User: The target is a YqcC-like domain-containing protein from Enterobacterales.

Target sequence: MTLHQQVRQRLFDIEQAMRDAEIWQPQPPARAAFDSVEPFCIDTMEAQQWLQWILLPRMHALLDRDAPLPQRFALTPYFEEALPEAQALLQQLRQLDSLLGGEAHD

Starting nanobody, numbered sequentially along the chain: EVQLVESGGGLVKPGGSLRLSCAASGFTYSSGVWAWFRQAPGKEREFVSAIIPGIFIYYARSVKGRFTISRDNAKNSLYLQMNSLRAEDTAVYYCAAIEPNDWDFSEEDVYYWGQGTLVTVSS

The two are predicted to dock like this:
Amino acid sequence: MTLHQQVRQRLFDIEQAMRDAEIWQPQPPARAAFDSVEPFCIDTMEAQQWLQWILLPRMHALLDRDAPLPQRFALTPYFEEALPEAQALLQQLRQLDSLLGGEAHD
Amino acid sequence: EVQLVESGGGLVKPGGSLRLSCAASGFTYSSGVWAWFRQAPGKEREFVSAIIPGIFIYYARSVKGRFTISRDNAKNSLYLQMNSLRAEDTAVYYCAAIEPNDWDFSEEDVYYWGQGTLVTVSS
């Protein structure tokens, strides 16, 4: 599988893990929540909201455009702190970090 | 008030290297998103690279593998190490504070711009 195919599959696995953990929401947060200038929208969104409504749509859009993917990708430190009980989800996030974090440019 | 001040631009031969710096003042976010843009003569300003501390680093396709973005939180500074420079890298380079949640990195998401520093790559 290509890197793009692997990343796409991981995004679907993340969605499934969120649904299985019953943290997938039917409606987005208020529009103002998306105006945050903080990483993870930590001042306006719960961690699962940022994952569902920012990360997943943006990553799918990058893949749809065949755009460059992010590097030094590191989601798990935040989500381990924010959602420690969601171990299946955390495993998927670690796999995504592994796919995109191994291309470090120090 | 927020100020972003770039430095380190200059004249360099093809294949050479330069390191750009951007010092921020009045900017209190340690976790803010920083970016470099550039504008070549006669062209639209284009995205070069962004760093979202603790999340990821992103490079435009044209500079990936040659440019390295980094930051120093203690000095409230952003850097761009440019290696293997080419004539097409000639441009005014701008430091920018940018909206972290729109990964298109368009100019519309820039809250603050620096004044720019000129990089000329010429034989």
């Amino acid at each position: 599988m290509t890197l793009h195919q692997q990343v796409r599959q991981r995004l679907f696995d993340i969605e499934q893990a969120m649904r299985d953990a019953e943290i997938w929401q039917p409606q987005p947060p208020a529009r103002a929540a998306f105006d945050s200038v903080e990483p993870f929208c930590i001042d306006t969104m719960e961690a699962q909201q940022w994952l569902q409504w920012i990360l997943l749509p943006r990553m799918h859009a990058l893949l749809d455009r065949d755009a460059p993917l992010p590097q030094r990708f590191a989601l798990t430190p935040y989500f381990e702190e924010a959602l420690p009980e969601a171990q299946a989800l955390l495993q998927q996030l670690r796999q995504l970090d592994s796919l995109l974090g191994g291309e470090a440019h120090d | 008030e927020v100020q972003l001040v770039e430095s380190g631009g200059g004249l360099v031969k093809p294949g050479g290297s330069l390191r750009l710096s951007c010092a921020a003042s009045g900017f209190t976010y340690s976790s803010g998103v920083w970016a470099w843009f550039r504008q070549a003569p006669g062209k639209e300003r284009e995205f070069v690279s962004a760093i979202i501390p603790g999340i990821f680093i992103y490079y435009a396709r044209s500079v990936k593998g040659r440019f390295t973005i980094s930051r120093d939180n203690a000095k409230n500074s952003l850097y761009l190490q440019m290696n293997s420079l080419r004539a097409e890298d000639t441009a005014v380079y701008y430091c920018a504070a940018i909206e972290p949640n729109d990964w298109d990195f368009s100019e519309e998401d820039v809250y603050y711009w620096g004044q720019g520093t000129l990089v000329t790559v010429s034989s």

All structures and binding outcomes here are predicted, not measured.

Is I55M in the binder harmful or helpful?

Expert: Harmful, the prediction says. I55 in CDR2 rests against the target's P39 and F40, while its backbone hydrogen-bonds to that of target A74. With methionine, no reliable binding pose emerges. A compact, branched side chain may fit here better than a long, flexible one, and I55 stays.

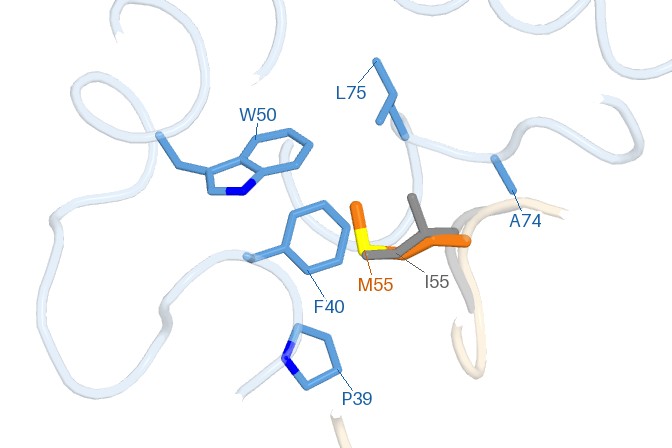
I55M overlaid on the earlier pose, with the old side chain gray, the new one orange and target P39, F40, W50, A74 and L75 blue. The close-ups each come from a single predicted structure, whose polar contacts are dashed; the text counts only contacts that most of the models share.

User: Would the V33S variant be preferred over the starting design for engaging the target?

Expert: Yes, it is predicted to bind far better and becomes the best design so far. V33 in CDR1 has no steady target contact, and serine only grazes target P39. Nearby, though, binder I55 gains packing on target W50, and binder P100 on target E38 and P39. The smaller residue may let the neighboring loops settle closer.

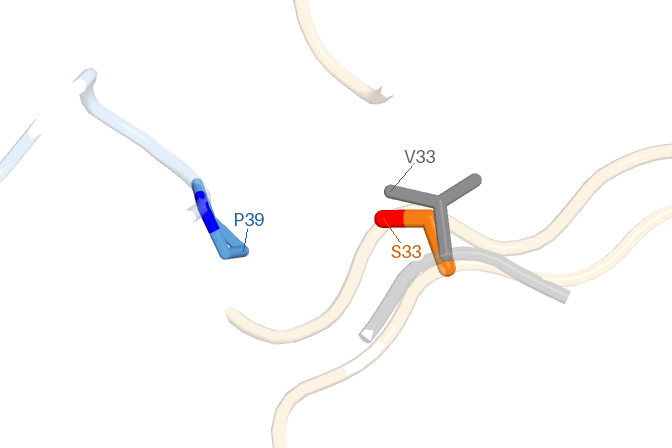
V33S beside target P39.

User: With S33 in place, how's binding affected by Y29F?

Expert: It isn't, really, in the model, so Y29 stays. Neither ring at this CDR1 position holds a target contact in this background. Binder S31 loses its hydrogen bond to target E38 at no apparent cost.

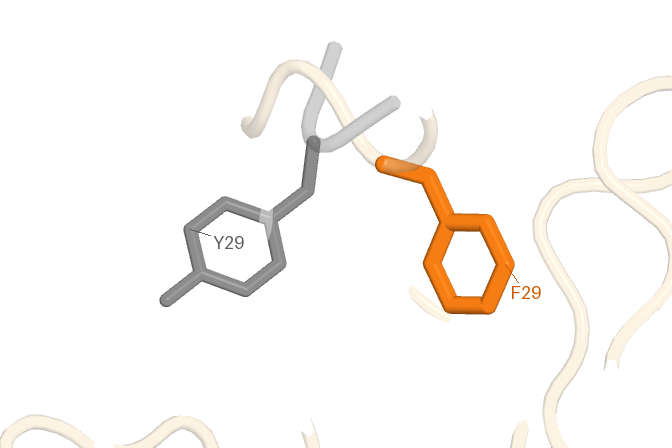
Y29F, with no target residue close enough to draw.

User: What would you expect if P100Y were applied to the binder?

Expert: Expect weaker binding, likely, so P100 is kept. This CDR3 proline lies against target V37, E38 and P39, whereas tyrosine retains only P39. Other losses include binder I55's packing on P39 and binder N101's backbone hydrogen bond to target R58. The small, rigid proline probably shapes the loop to this surface.

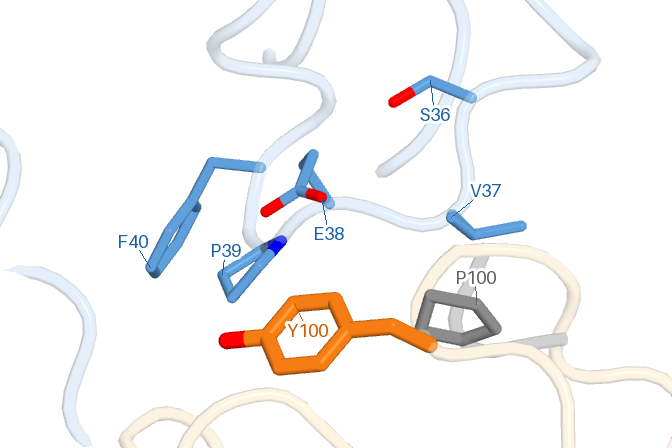
P100Y beside target S36 through F40.

User: I need a binder at least as good as the best design so far. Does Y58W clear that bar?

Expert: No, its predicted binding falls short. Y58 in CDR2 nestles against target L62, P68, L69 and P70 and hydrogen-bonds to the P68 backbone. Tryptophan keeps that bond but packs only against P70, suggesting that the larger ring fits poorly. Gains elsewhere, including a salt bridge from binder R61 to target D66, do not compensate.

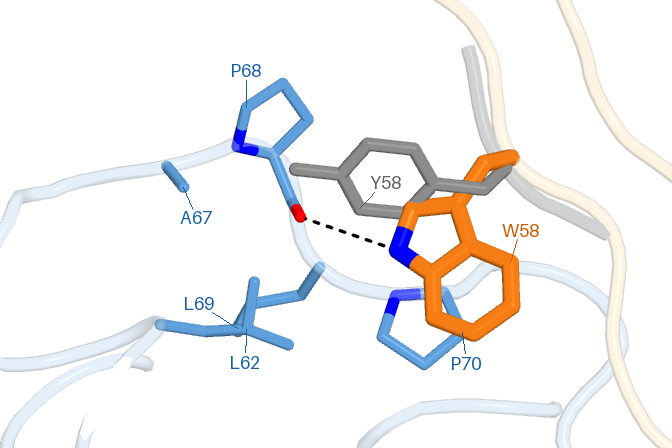
Y58W with target L62 and A67 through P70.

User: Is Y58R harmful or helpful?

Expert: Very harmful, by prediction, so Y58 remains. The variant cannot be placed on the target with confidence. Arginine is flexible and charged, and presumably cannot replace tyrosine's ring on this nonpolar patch of leucines and prolines.

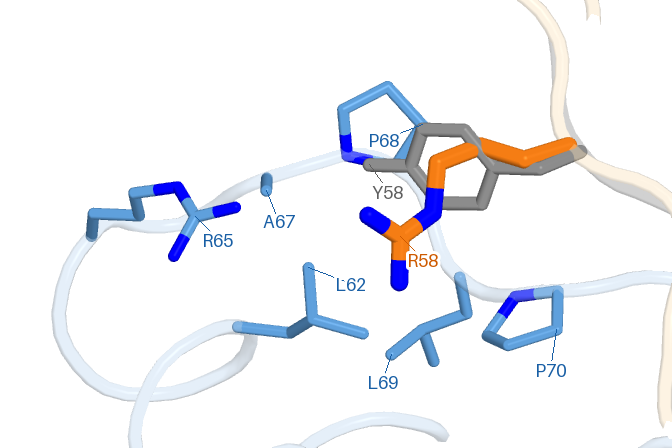
Y58R overlaid on the earlier pose, near target L62, R65 and A67 through P70.

User: Would a variant with Y59F and Y111T be preferred over the best design so far?

Expert: No; neither design is predicted to bind better, so the pair is set aside. In CDR2, phenylalanine leans on target Q71 as tyrosine does. In CDR3, threonine gives up Y111's contact with target V37, while binder I57 gains packing on Q71. The V37 contact may be dispensable, or its loss offset.

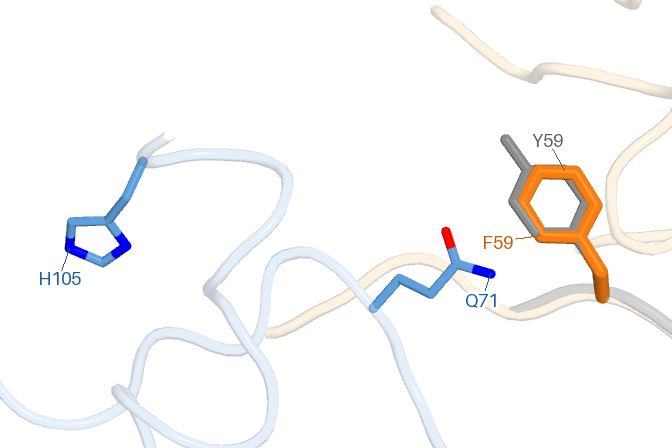
Y59F with target Q71 and H105.

User: How's binding affected by N101T together with Y111P?

Expert: Very negatively, as computed, and neither is kept. Binder N101 in CDR3 hydrogen-bonds with target E38, W50 and R58 and sits against C41 and I54, while binder Y111 touches target V37. The variant has no dependable pose. Threonine may break that polar network, or proline may distort the loop, but their effects cannot be separated.

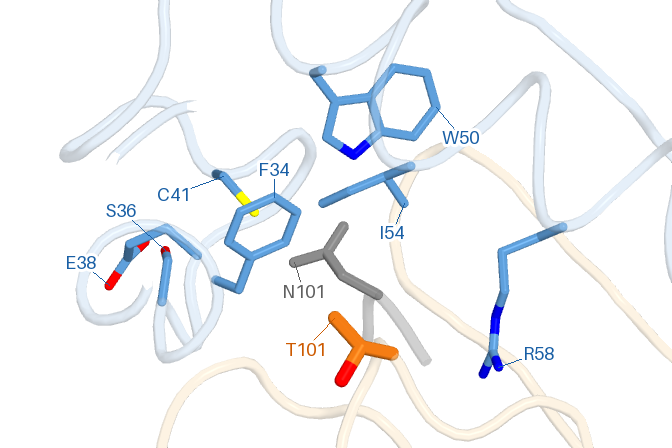
N101T among target F34, S36, E38, C41, W50, I54 and R58.

User: What would you expect from F56P?

Expert: Expect much weaker binding, so F56 stays. Its ring in CDR2 lies against target P70 and F73, and with proline no convincing complex forms. Besides removing that ring, proline could bend the stretch where binder I55 and I57 hydrogen-bond to the target's backbone.

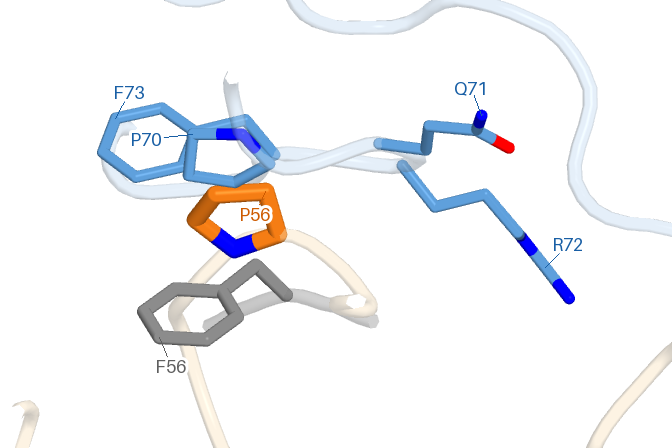
F56P overlaid on the earlier pose, beside target P70 through F73.

User: I need to at least match the best design so far. Does E99R clear that bar?

Expert: Yes, and it surpasses it in predicted binding, so R99 is carried forward. In CDR3, glutamate only brushes target F34 and S36, and arginine only brushes V37. Binder F105 gains packing on target L62, while binder S31 loses its bond to target E38. The charge reversal may shift the loop, but the direct contacts do not explain the gain.

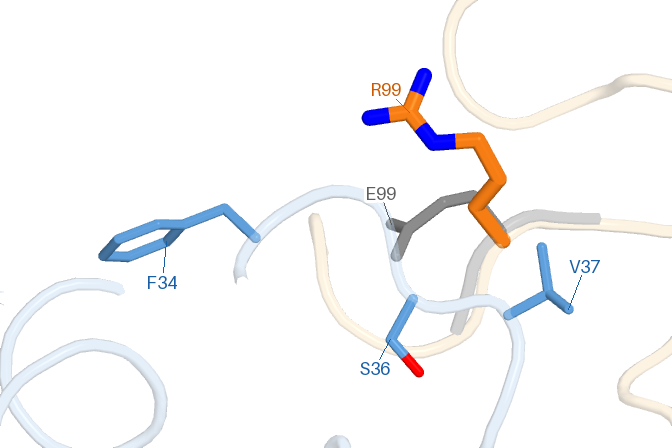
E99R near target F34, S36 and V37.

User: With R99 in place, is Y29F harmful or helpful?

Expert: Neither, according to the prediction, and Y29 stays. Again neither residue has a lasting target contact, so the hydroxyl seems to matter little.

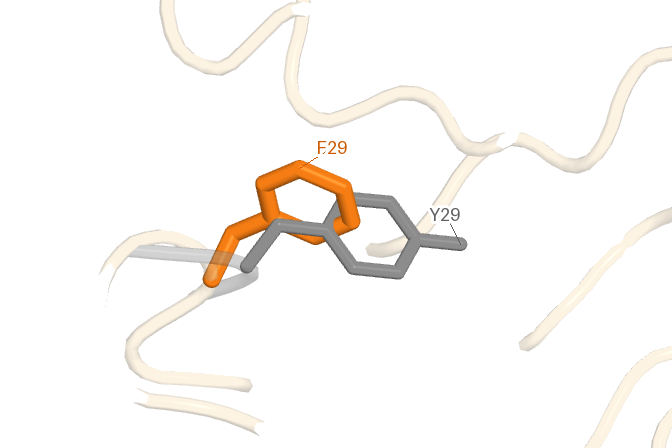
Y29F, with no target residue within drawing range.

User: Would the W103Y variant be preferred over the best design so far?

Expert: No, the design with W103 is predicted to bind far better. This CDR3 tryptophan presses against target W50, L55, R58 and M59. Tyrosine reaches only I54 and R58, and binder F105 loses target L62. The smaller, more polar ring probably cannot cover this largely hydrophobic helical surface.

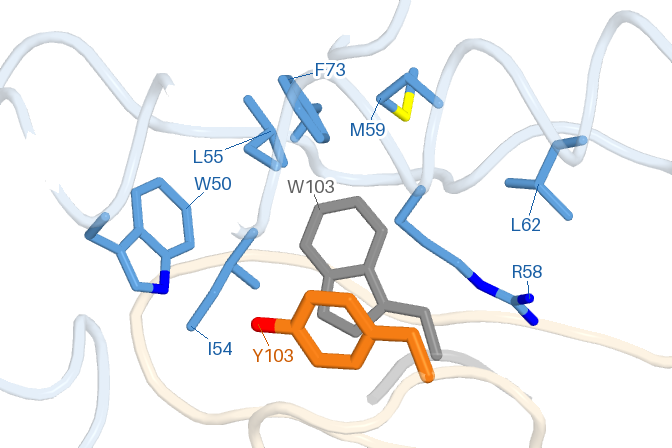
W103Y among target W50, I54, L55, R58, M59, L62 and F73.

User: How's binding affected by S33Q plus D102P?

Expert: Negatively, by a wide predicted margin, so both are dropped. D102 in CDR3 forms a salt bridge and a backbone hydrogen bond with target R58, which proline merely skims. Glutamine at binder position 33 has no steady contact, and the packing that arrived with V33S disappears. That fits a need for a small residue there, though either mutation could drive the decline.

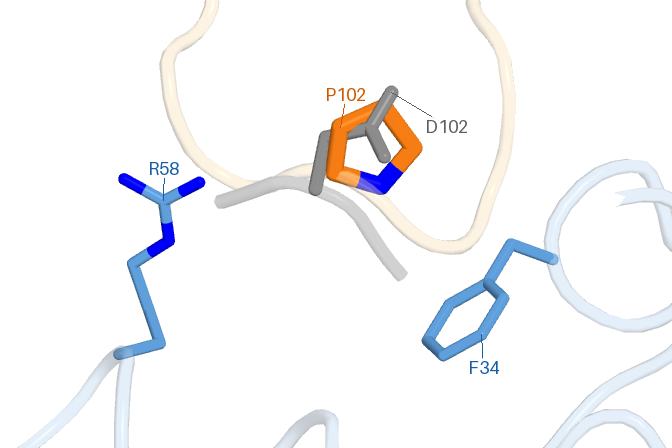
D102P with target F34 and R58.

User: What would you expect if Y59F were applied alone?

Expert: Expect roughly unchanged binding, so Y59 is retained. Both rings rest on target Q71, which suggests the hydroxyl is optional. Binder I57 gains packing on Q71, while binder P100 and F105 lose target P39 and L62, respectively.

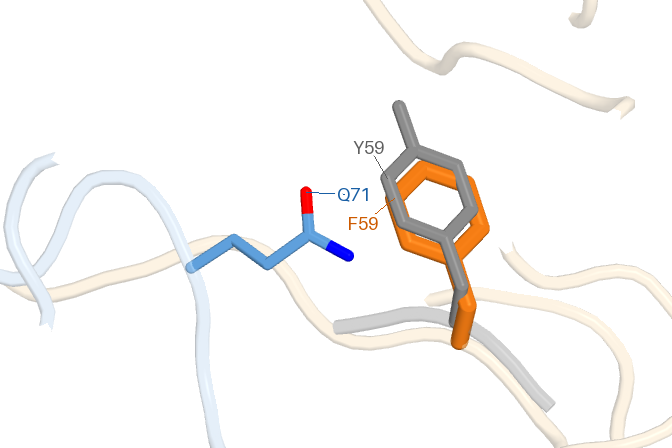
Y59F against target Q71.

User: I need something no worse than the best design so far. Does P100S with W103K qualify?

Expert: No, it falls far short in the prediction. No trustworthy pose remains. Serine removes the proline ring that meets target V37 through P39, and lysine puts a charge where tryptophan covers target W50, L55 and M59. Both plausibly hurt, but their shares are unknown.

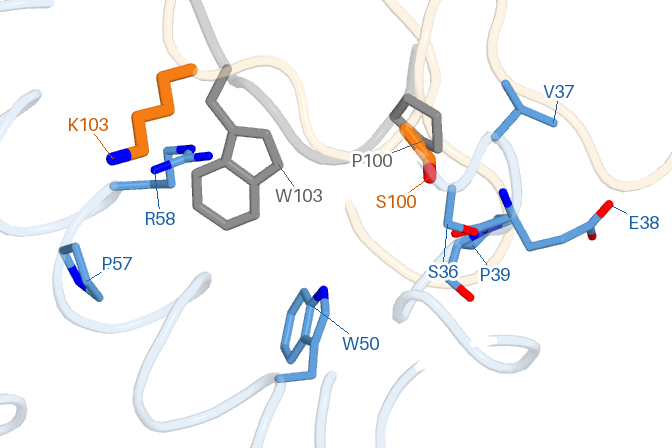
W103K and P100S overlaid on the earlier pose, near target S36 through P39, W50, P57 and R58.

User: Is D104T harmful or helpful?

Expert: Neither, as modelled, so D104 stays. Aspartate and threonine both make only glancing contact with target R65, so this CDR3 charge appears to contribute little.

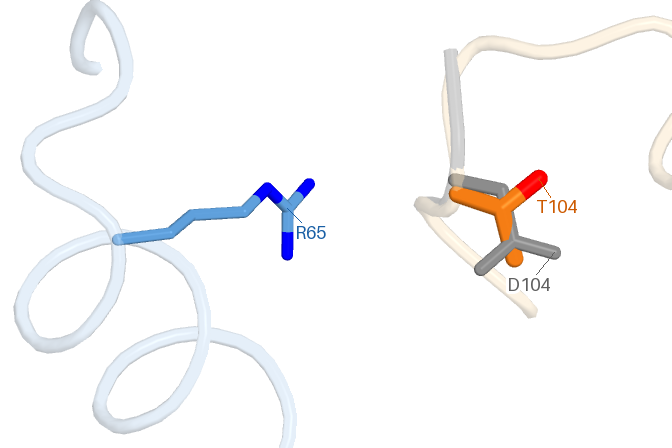
D104T near target R65.

User: Would a variant with G32T and W34M be preferred over the best design so far?

Expert: Yes, it is predicted to bind better, and both mutations are kept. Neither CDR1 position contacts the target steadily, before or after. Binder P53 gains packing on target P39, binder P100 loses target E38 and P39, and binder N101 trades a hydrogen bond to the target's E38 backbone for one to its F34 backbone. This suggests an indirect adjustment of the loops, which cannot be credited to either mutation alone.

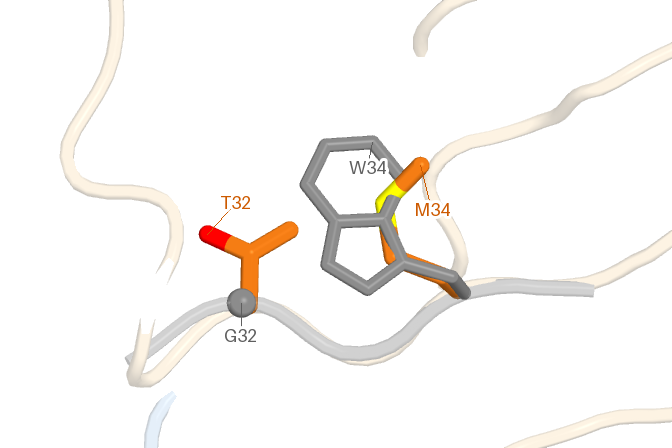
G32T and W34M, with no target residue near enough to show.

User: Which design is best overall, and what does this target want from a binder?

Expert: The best carries G32T, V33S, W34M and E99R. It has a confidently modelled interface and is predicted to bind far better than the start.

Its sequence: EVQLVESGGGLVKPGGSLRLSCAASGFTYSSTSMAWFRQAPGKEREFVSAIIPGIFIYYARSVKGRFTISRDNAKNSLYLQMNSLRAEDTAVYYCAAIRPNDWDFSEEDVYYWGQGTLVTVSS

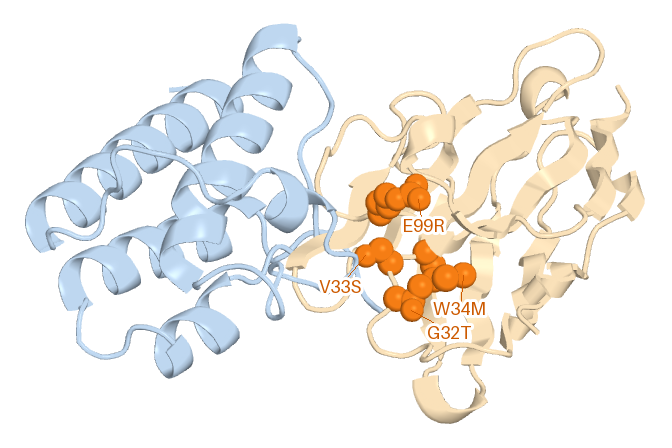
The final complex, with the target pale blue, the binder pale orange and side chains that differ from the start as orange spheres.

The predictions favor an interface carried by CDR2 and CDR3. In CDR2, they favor branched I55 against target P39, F40 and W50, aromatic F56 against target P70 and F73, and tyrosine at 58 on the target's leucine and proline patch, with the backbone hydrogen bonds of binder I55 and I57 intact.

In CDR3, they favor compact P100 by target V37 and the large ring of W103 against target L55, R58 and M59. Polar N101 and acidic D102 engage target R58 and look worth keeping, although each is changed only alongside another mutation.

Away from the main contacts, they favor a small serine at binder position 33, arginine at 99, and T32 with M34, while tolerating Y29F, Y59F and D104T. They disfavor replacing I55 with methionine, enlarging P100 or Y58, shrinking W103, placing proline in the backbone-paired stretch of CDR2, and putting charges on the target's hydrophobic patches.